# An antibody Fv against a phage minor tail protein

The starting design is an antibody Fv set against a sheet and neighbouring loops of a minor tail protein from unclassified Caudoviricetes. Every structure and outcome here reflects a computer's prediction of the interface, with nothing measured at the bench.

Target: MNNATVTTKSASELVEGDVIIVPQTNIRAEVLLFWPAMTAPETHLEVAAVGPRGGRFALRLELTEELTVLS

Starting design: VH: EVQLVESGGGLVKPGGSLRLSCAASGFTLDNAWTNWVRQAPGKGLEWVGRIIGFGPGSPTDYAAPVKGRFTISRDDSKNTLYLQMNSLKSEDTAVYYCTTEKEDLDDGPLIDYWGQGTLVTVSS VL: QSVLTQPPSVSGAPGQRVTISCTGSSSNILGRHYLYWYQQLPGTAPKLIIYGSSYRPSGVPDRFSASKSGPSASLAITGLQAEDEADYYCQSDGPSSPFALVFGTGTKVTVL

Numbering is sequential along each chain. Binder residues are marked heavy or light, and unmarked residues are the target's.

Heavy N31 and heavy W33 hydrogen-bond to the backbone at A58 and F57, while CDR-H2 rests on the sheet around W35. CDR-H3 and the light chain surround the stretch from R53 to R56. Each round mutates the parent, the best design so far.

## The target's arginines

Round 1 changes G to K at heavy position 57, D to E at heavy position 107 and D to K at light position 93. The modelled interaction gets much weaker. No reliable pose emerges. In the parent, heavy D107 pairs with R53 and light D93 with R56, so the charge reversal facing R56 is a plausible cause.

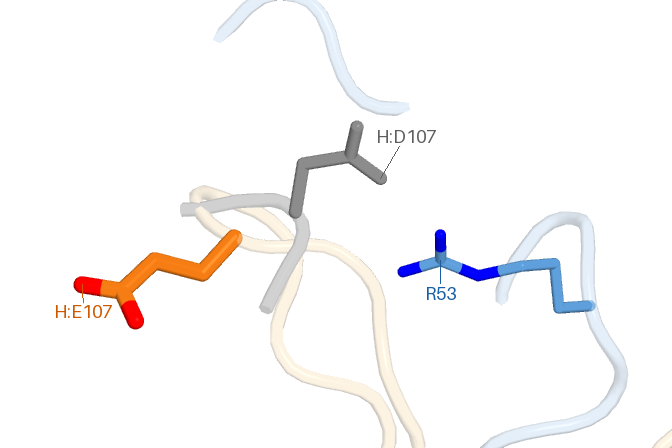
Heavy D107E near R53, laid onto the parent's pose, with the old side chain gray, the new one orange and the target blue. The close-ups each come from a single predicted structure, whose polar contacts are dashed; the text follows the consensus of the predictions, so the two can differ.

## CDR-H2 and CDR-L2

Round 2 brings I to V at heavy position 52 and F to W at heavy position 54, and the modelled interaction strengthens. Valine keeps isoleucine's contacts with W35 and A48, and tryptophan covers E46, A58, L59 and R60 as phenylalanine did. The broader ring may cover that surface better, though neither mutation is isolated. Both carry forward.

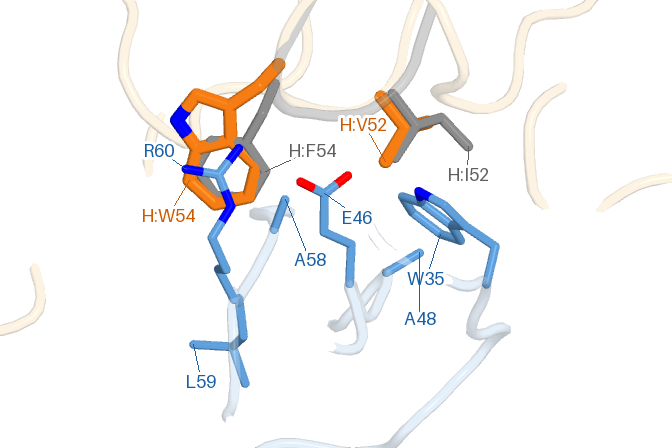
Heavy I52V and F54W with W35, E46, A48, A58, L59 and R60.

Round 3, G to A at heavy position 53 with Y to W at light position 55, weakens the modelled interaction. Heavy position 53 still only grazes A58, and the new ring lies against R53 like the old, so the contacts leave the loss unexplained.

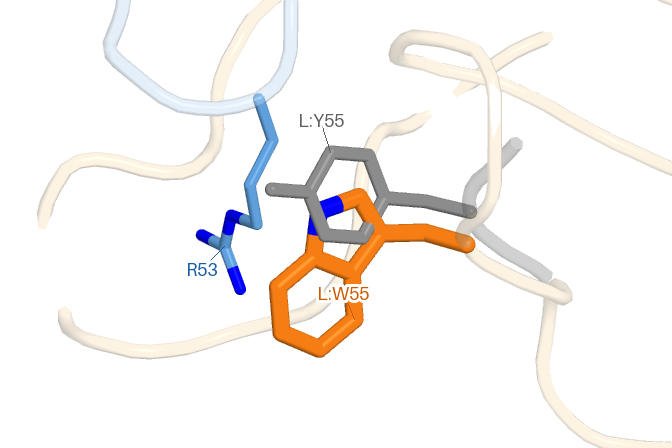
Light Y55W beside R53.

## The CDR3 loops and their neighbours

With E to M at heavy position 103 and F to L at light position 99, round 4 gives a stronger modelled interaction. Methionine gives up glutamate's hydrogen bond to the G55 backbone but stays against G55 and F57, a nonpolar surface that may suit an uncharged chain. Leucine keeps L33 and releases A48. This variant becomes the parent.

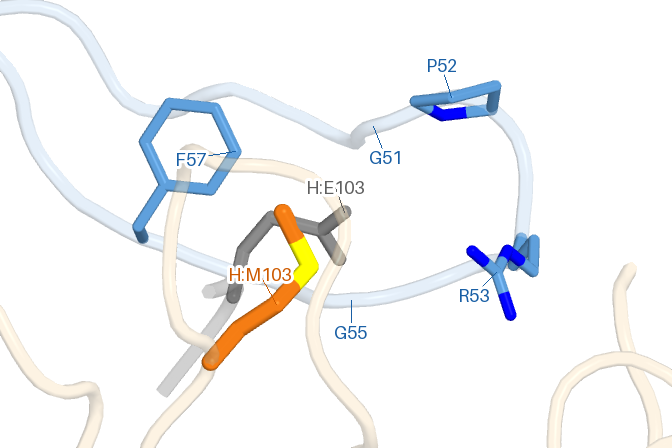
Heavy E103M among G51, P52, R53, G55 and F57.

Round 5 tries V to I at heavy position 52 and E to K at heavy position 101. The modelled interaction weakens sharply. The variant has no dependable pose. Isoleucine was accommodated beside W35 at the start, so suspicion falls on lysine, which puts positive charge near R56.

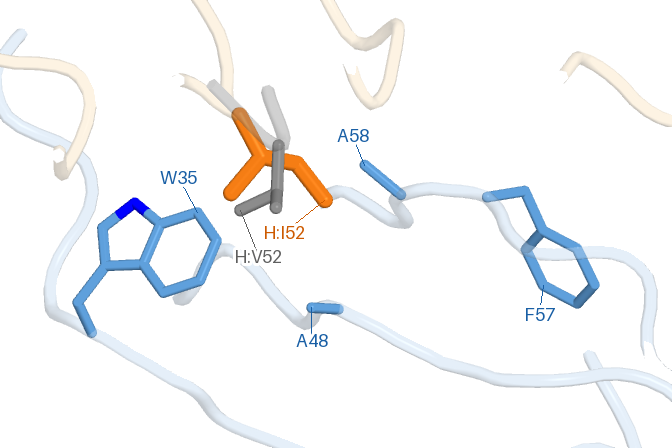
Heavy V52I with W35, A48, F57 and A58.

In round 6, Y to F at light position 36 and D to H at light position 93 leave the modelled interaction far weaker. Phenylalanine lacks the hydroxyl that bonded to the G54 backbone, and histidine trades the R56 salt bridge for a hydrogen bond and packing. Both still touch the target, which suggests that polar chemistry matters here beyond filling space.

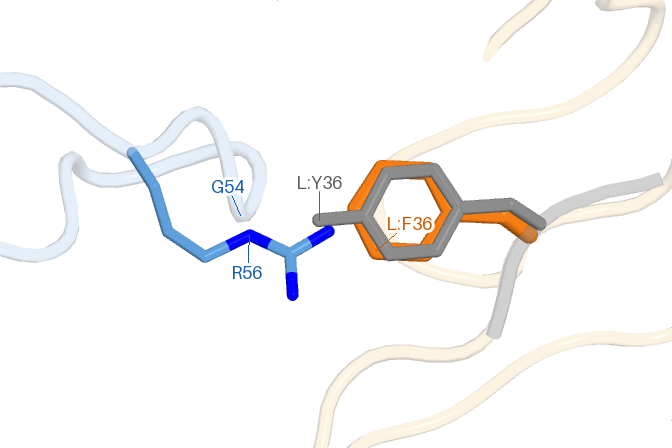
Light Y36F with G54 and R56.

Round 7 pairs P to Y at heavy position 59 with L to F at light position 99, and the modelled interaction gets weaker. Both rings keep their predecessors' partners: L33 and W35 for the heavy residue, L33 for the light. Heavy W54 gains a hydrogen bond to E46, but heavy N31 loses one to A58, perhaps because the added bulk shifts the fit.

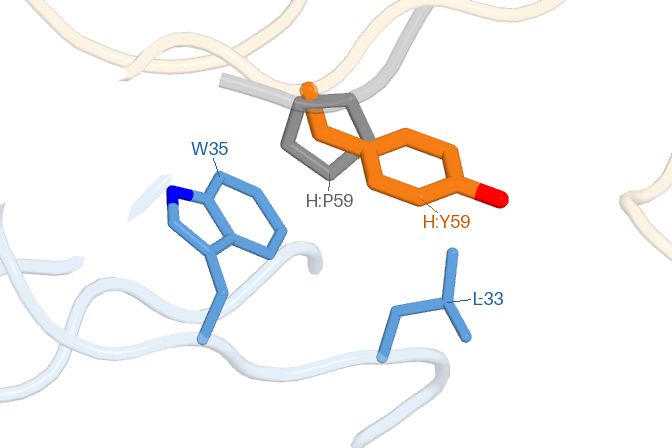
Heavy P59Y over L33 and W35.

## Around the R53 loop

Round 8 introduces Y to K at light position 34 and G to K at light position 52. A far weaker modelled interaction results. The prediction cannot settle on a pose. The tyrosine had lain across V50, R53 and G54 and bonded to the P52 backbone. Lysines probably sacrifice that fit while repelling R53.

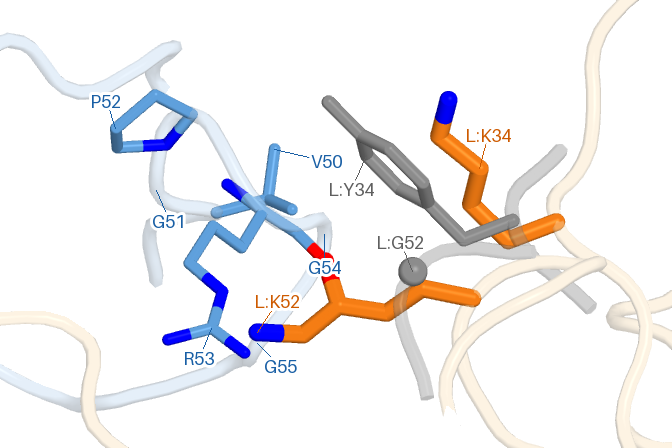
Light Y34K and G52K beside the stretch from V50 to G55.

After E to P at heavy position 101 and Y to E at light position 55 in round 9, the modelled interaction is essentially unchanged. Proline brushes R56 as glutamate does in this parent, and light E55 takes over the packing on R53. Neither original side chain seems essential, but the parent stays.

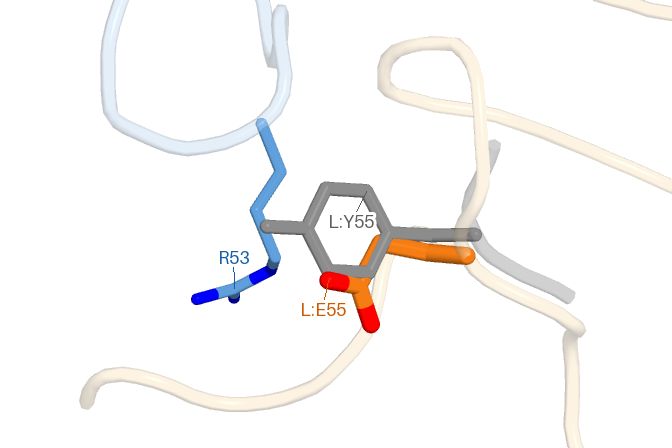
Light Y55E against R53.

## The sheet and the F57 patch

Round 10 makes V to A at heavy position 52 and S to T at heavy position 58, greatly weakening the modelled interaction. Alanine scarcely reaches W35, which valine packed against, while threonine moves onto it. Heavy N31 loses a hydrogen bond and its packing at A58, and heavy P59 leaves L33. Too little bulk at heavy position 52 may unseat the loop.

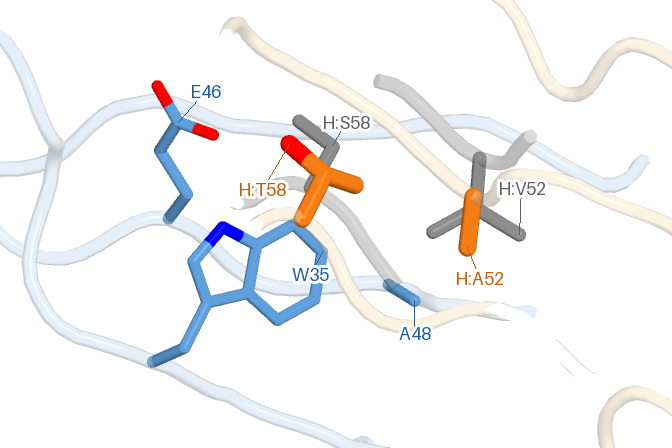
Heavy V52A and S58T with W35, E46 and A48.

Round 11 combines N to D at heavy position 31 with L to F at heavy position 105. The modelled interaction weakens. Aspartate loses asparagine's hydrogen bonds to A58; its charged side chain cannot donate to a backbone carbonyl. Phenylalanine finds no lasting contact where leucine touched F57.

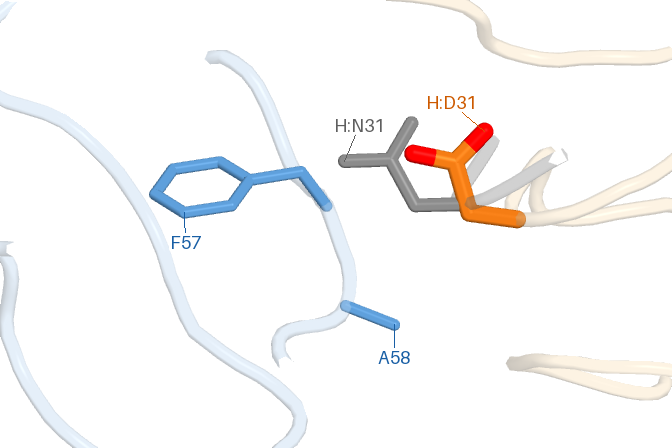
Heavy N31D beside F57 and A58.

In round 12, L to F at heavy position 105 comes with P to S at heavy position 109, and the modelled interaction grows stronger. The ring now extends from F57 across V22, T25 and I27, a largely hydrophobic patch, while serine just approaches R53. Compared with round 11, keeping heavy N31 or removing the proline may let the ring settle. Both mutations are kept.

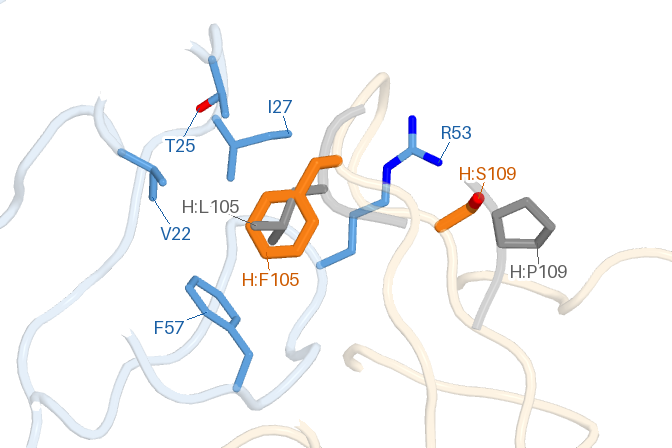
Heavy L105F and P109S with V22, T25, I27, R53 and F57.

Round 13 changes G to A at heavy position 57, E to R at heavy position 101 and L to W at light position 99. The modelled interaction is much weaker. Alanine gains packing on M38 and tryptophan stays on L33, but arginine forfeits the salt bridge and backbone hydrogen bond that glutamate makes with R56 in this parent. Heavy N31 also loosens from A58. Since proline was tolerated at heavy position 101, added positive charge may matter more than the missing acid.

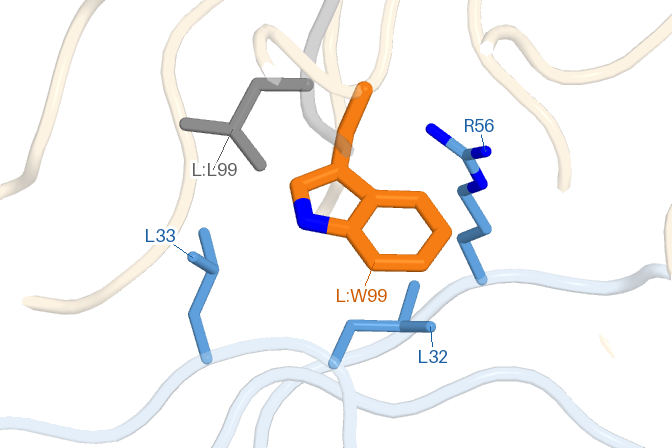
Light L99W with L32, L33 and R56.

Round 14 takes S to Y at heavy position 58, P to F at heavy position 59 and M to Y at heavy position 103, and the modelled interaction gets far weaker. Heavy Y58 merely skims W35, heavy F59 keeps L33 and W35, and heavy Y103 adds I27. Yet heavy N31 loosens from A58 and heavy V52 leaves A48, suggesting that the rings displace existing contacts.

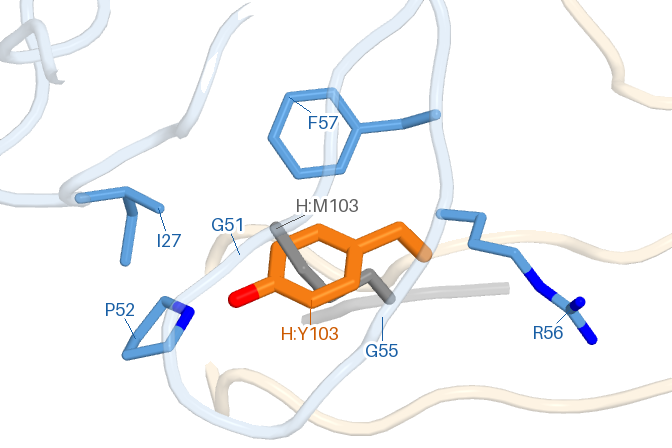
Heavy M103Y with I27, G51, P52, G55, R56 and F57.

## CDR-H2 near the target's R56 and M38

Round 15 changes R to V at heavy position 50, P to R at heavy position 56 and S to A at heavy position 58. The modelled interaction gets stronger. Heavy R50 sat close to the target's R56, whereas valine makes no stable contact. Heavy R56 only grazes M38 and E46, where proline packed on M38, and heavy A58 stays marginal at W35. Relief of charge repulsion is the likeliest explanation, and all three pass to the new parent.

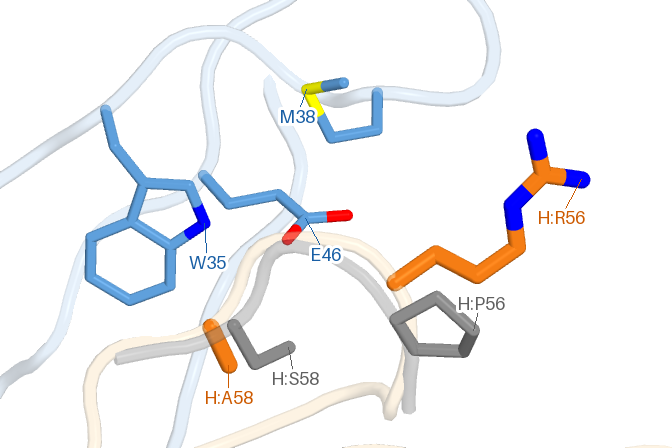
Heavy P56R and S58A with W35, M38 and E46.

## Either side of the glycine turn

With M to L at heavy position 103 and F to L at heavy position 105, round 16 yields a weaker modelled interaction. Heavy L103 shifts from G55 to G51 while keeping F57, and heavy L105 hardly reaches the patch the ring covered. Despite some new contacts elsewhere, light D93 loses its R56 salt bridge, so the disturbance appears to cross chains.

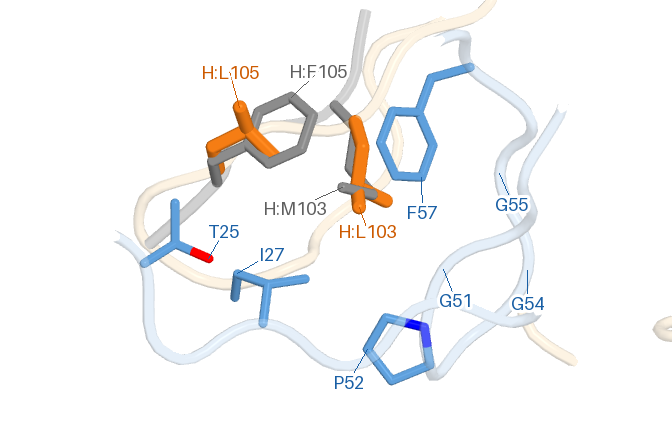
Heavy M103L and F105L with T25, I27, G51, P52, G54, G55 and F57.

Round 17 has L to V at heavy position 110 and Y to F at light position 34, and the modelled interaction holds level. Valine draws back from G55. Phenylalanine loses the hydrogen bond to P52 but packs there and keeps V50, R53 and G54, suggesting the ring matters more than its hydroxyl. The parent stays.

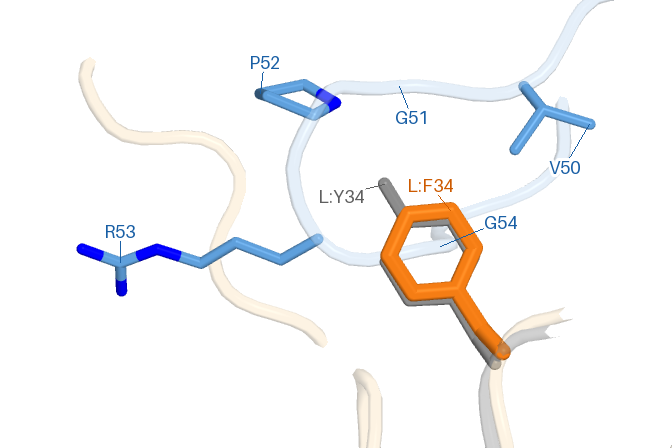
Light Y34F along V50, G51, P52, R53 and G54.

## What this target wants

The best design comes from round 15 and combines the mutations of rounds 2, 4, 12 and 15. Its modelled interaction is far stronger than the starting design's, and its pose is confidently predicted.

Final design: VH: EVQLVESGGGLVKPGGSLRLSCAASGFTLDNAWTNWVRQAPGKGLEWVGVIVGWGRGAPTDYAAPVKGRFTISRDDSKNTLYLQMNSLKSEDTAVYYCTTEKMDFDDGSLIDYWGQGTLVTVSS VL: QSVLTQPPSVSGAPGQRVTISCTGSSSNILGRHYLYWYQQLPGTAPKLIIYGSSYRPSGVPDRFSASKSGPSASLAITGLQAEDEADYYCQSDGPSSPLALVFGTGTKVTVL

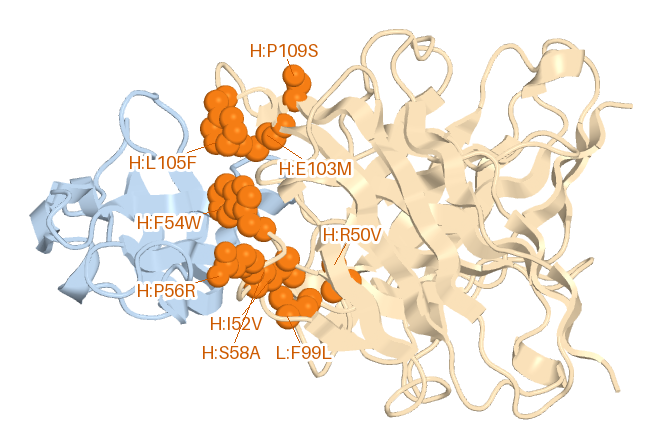
The final complex, with the target pale blue, the binder pale orange and side chains that differ from the start as orange spheres.

The predictions favor hydrogen bonds to the target's exposed backbone, from heavy N31 at A58, heavy W33 at F57 and light Y36 at G54. They favor an acid at light position 93 for R56, an aromatic ring at light position 34 along the R53 loop, and a neutral residue at heavy position 50.

For packing, they favor valine at heavy position 52 against W35, tryptophan at heavy position 54 across E46 to R60, methionine at heavy position 103 by F57, and phenylalanine at heavy position 105 on the I27 patch, accompanied by heavy S109. Near L33, compact heavy P59 and light L99 fare better than aromatic rings.

Because mutations came in groups, these individual preferences remain inferences. The clearest things the predictions disfavor are positive charge facing the target's R53 or R56, and changes in bulk that loosen heavy N31 from the strand.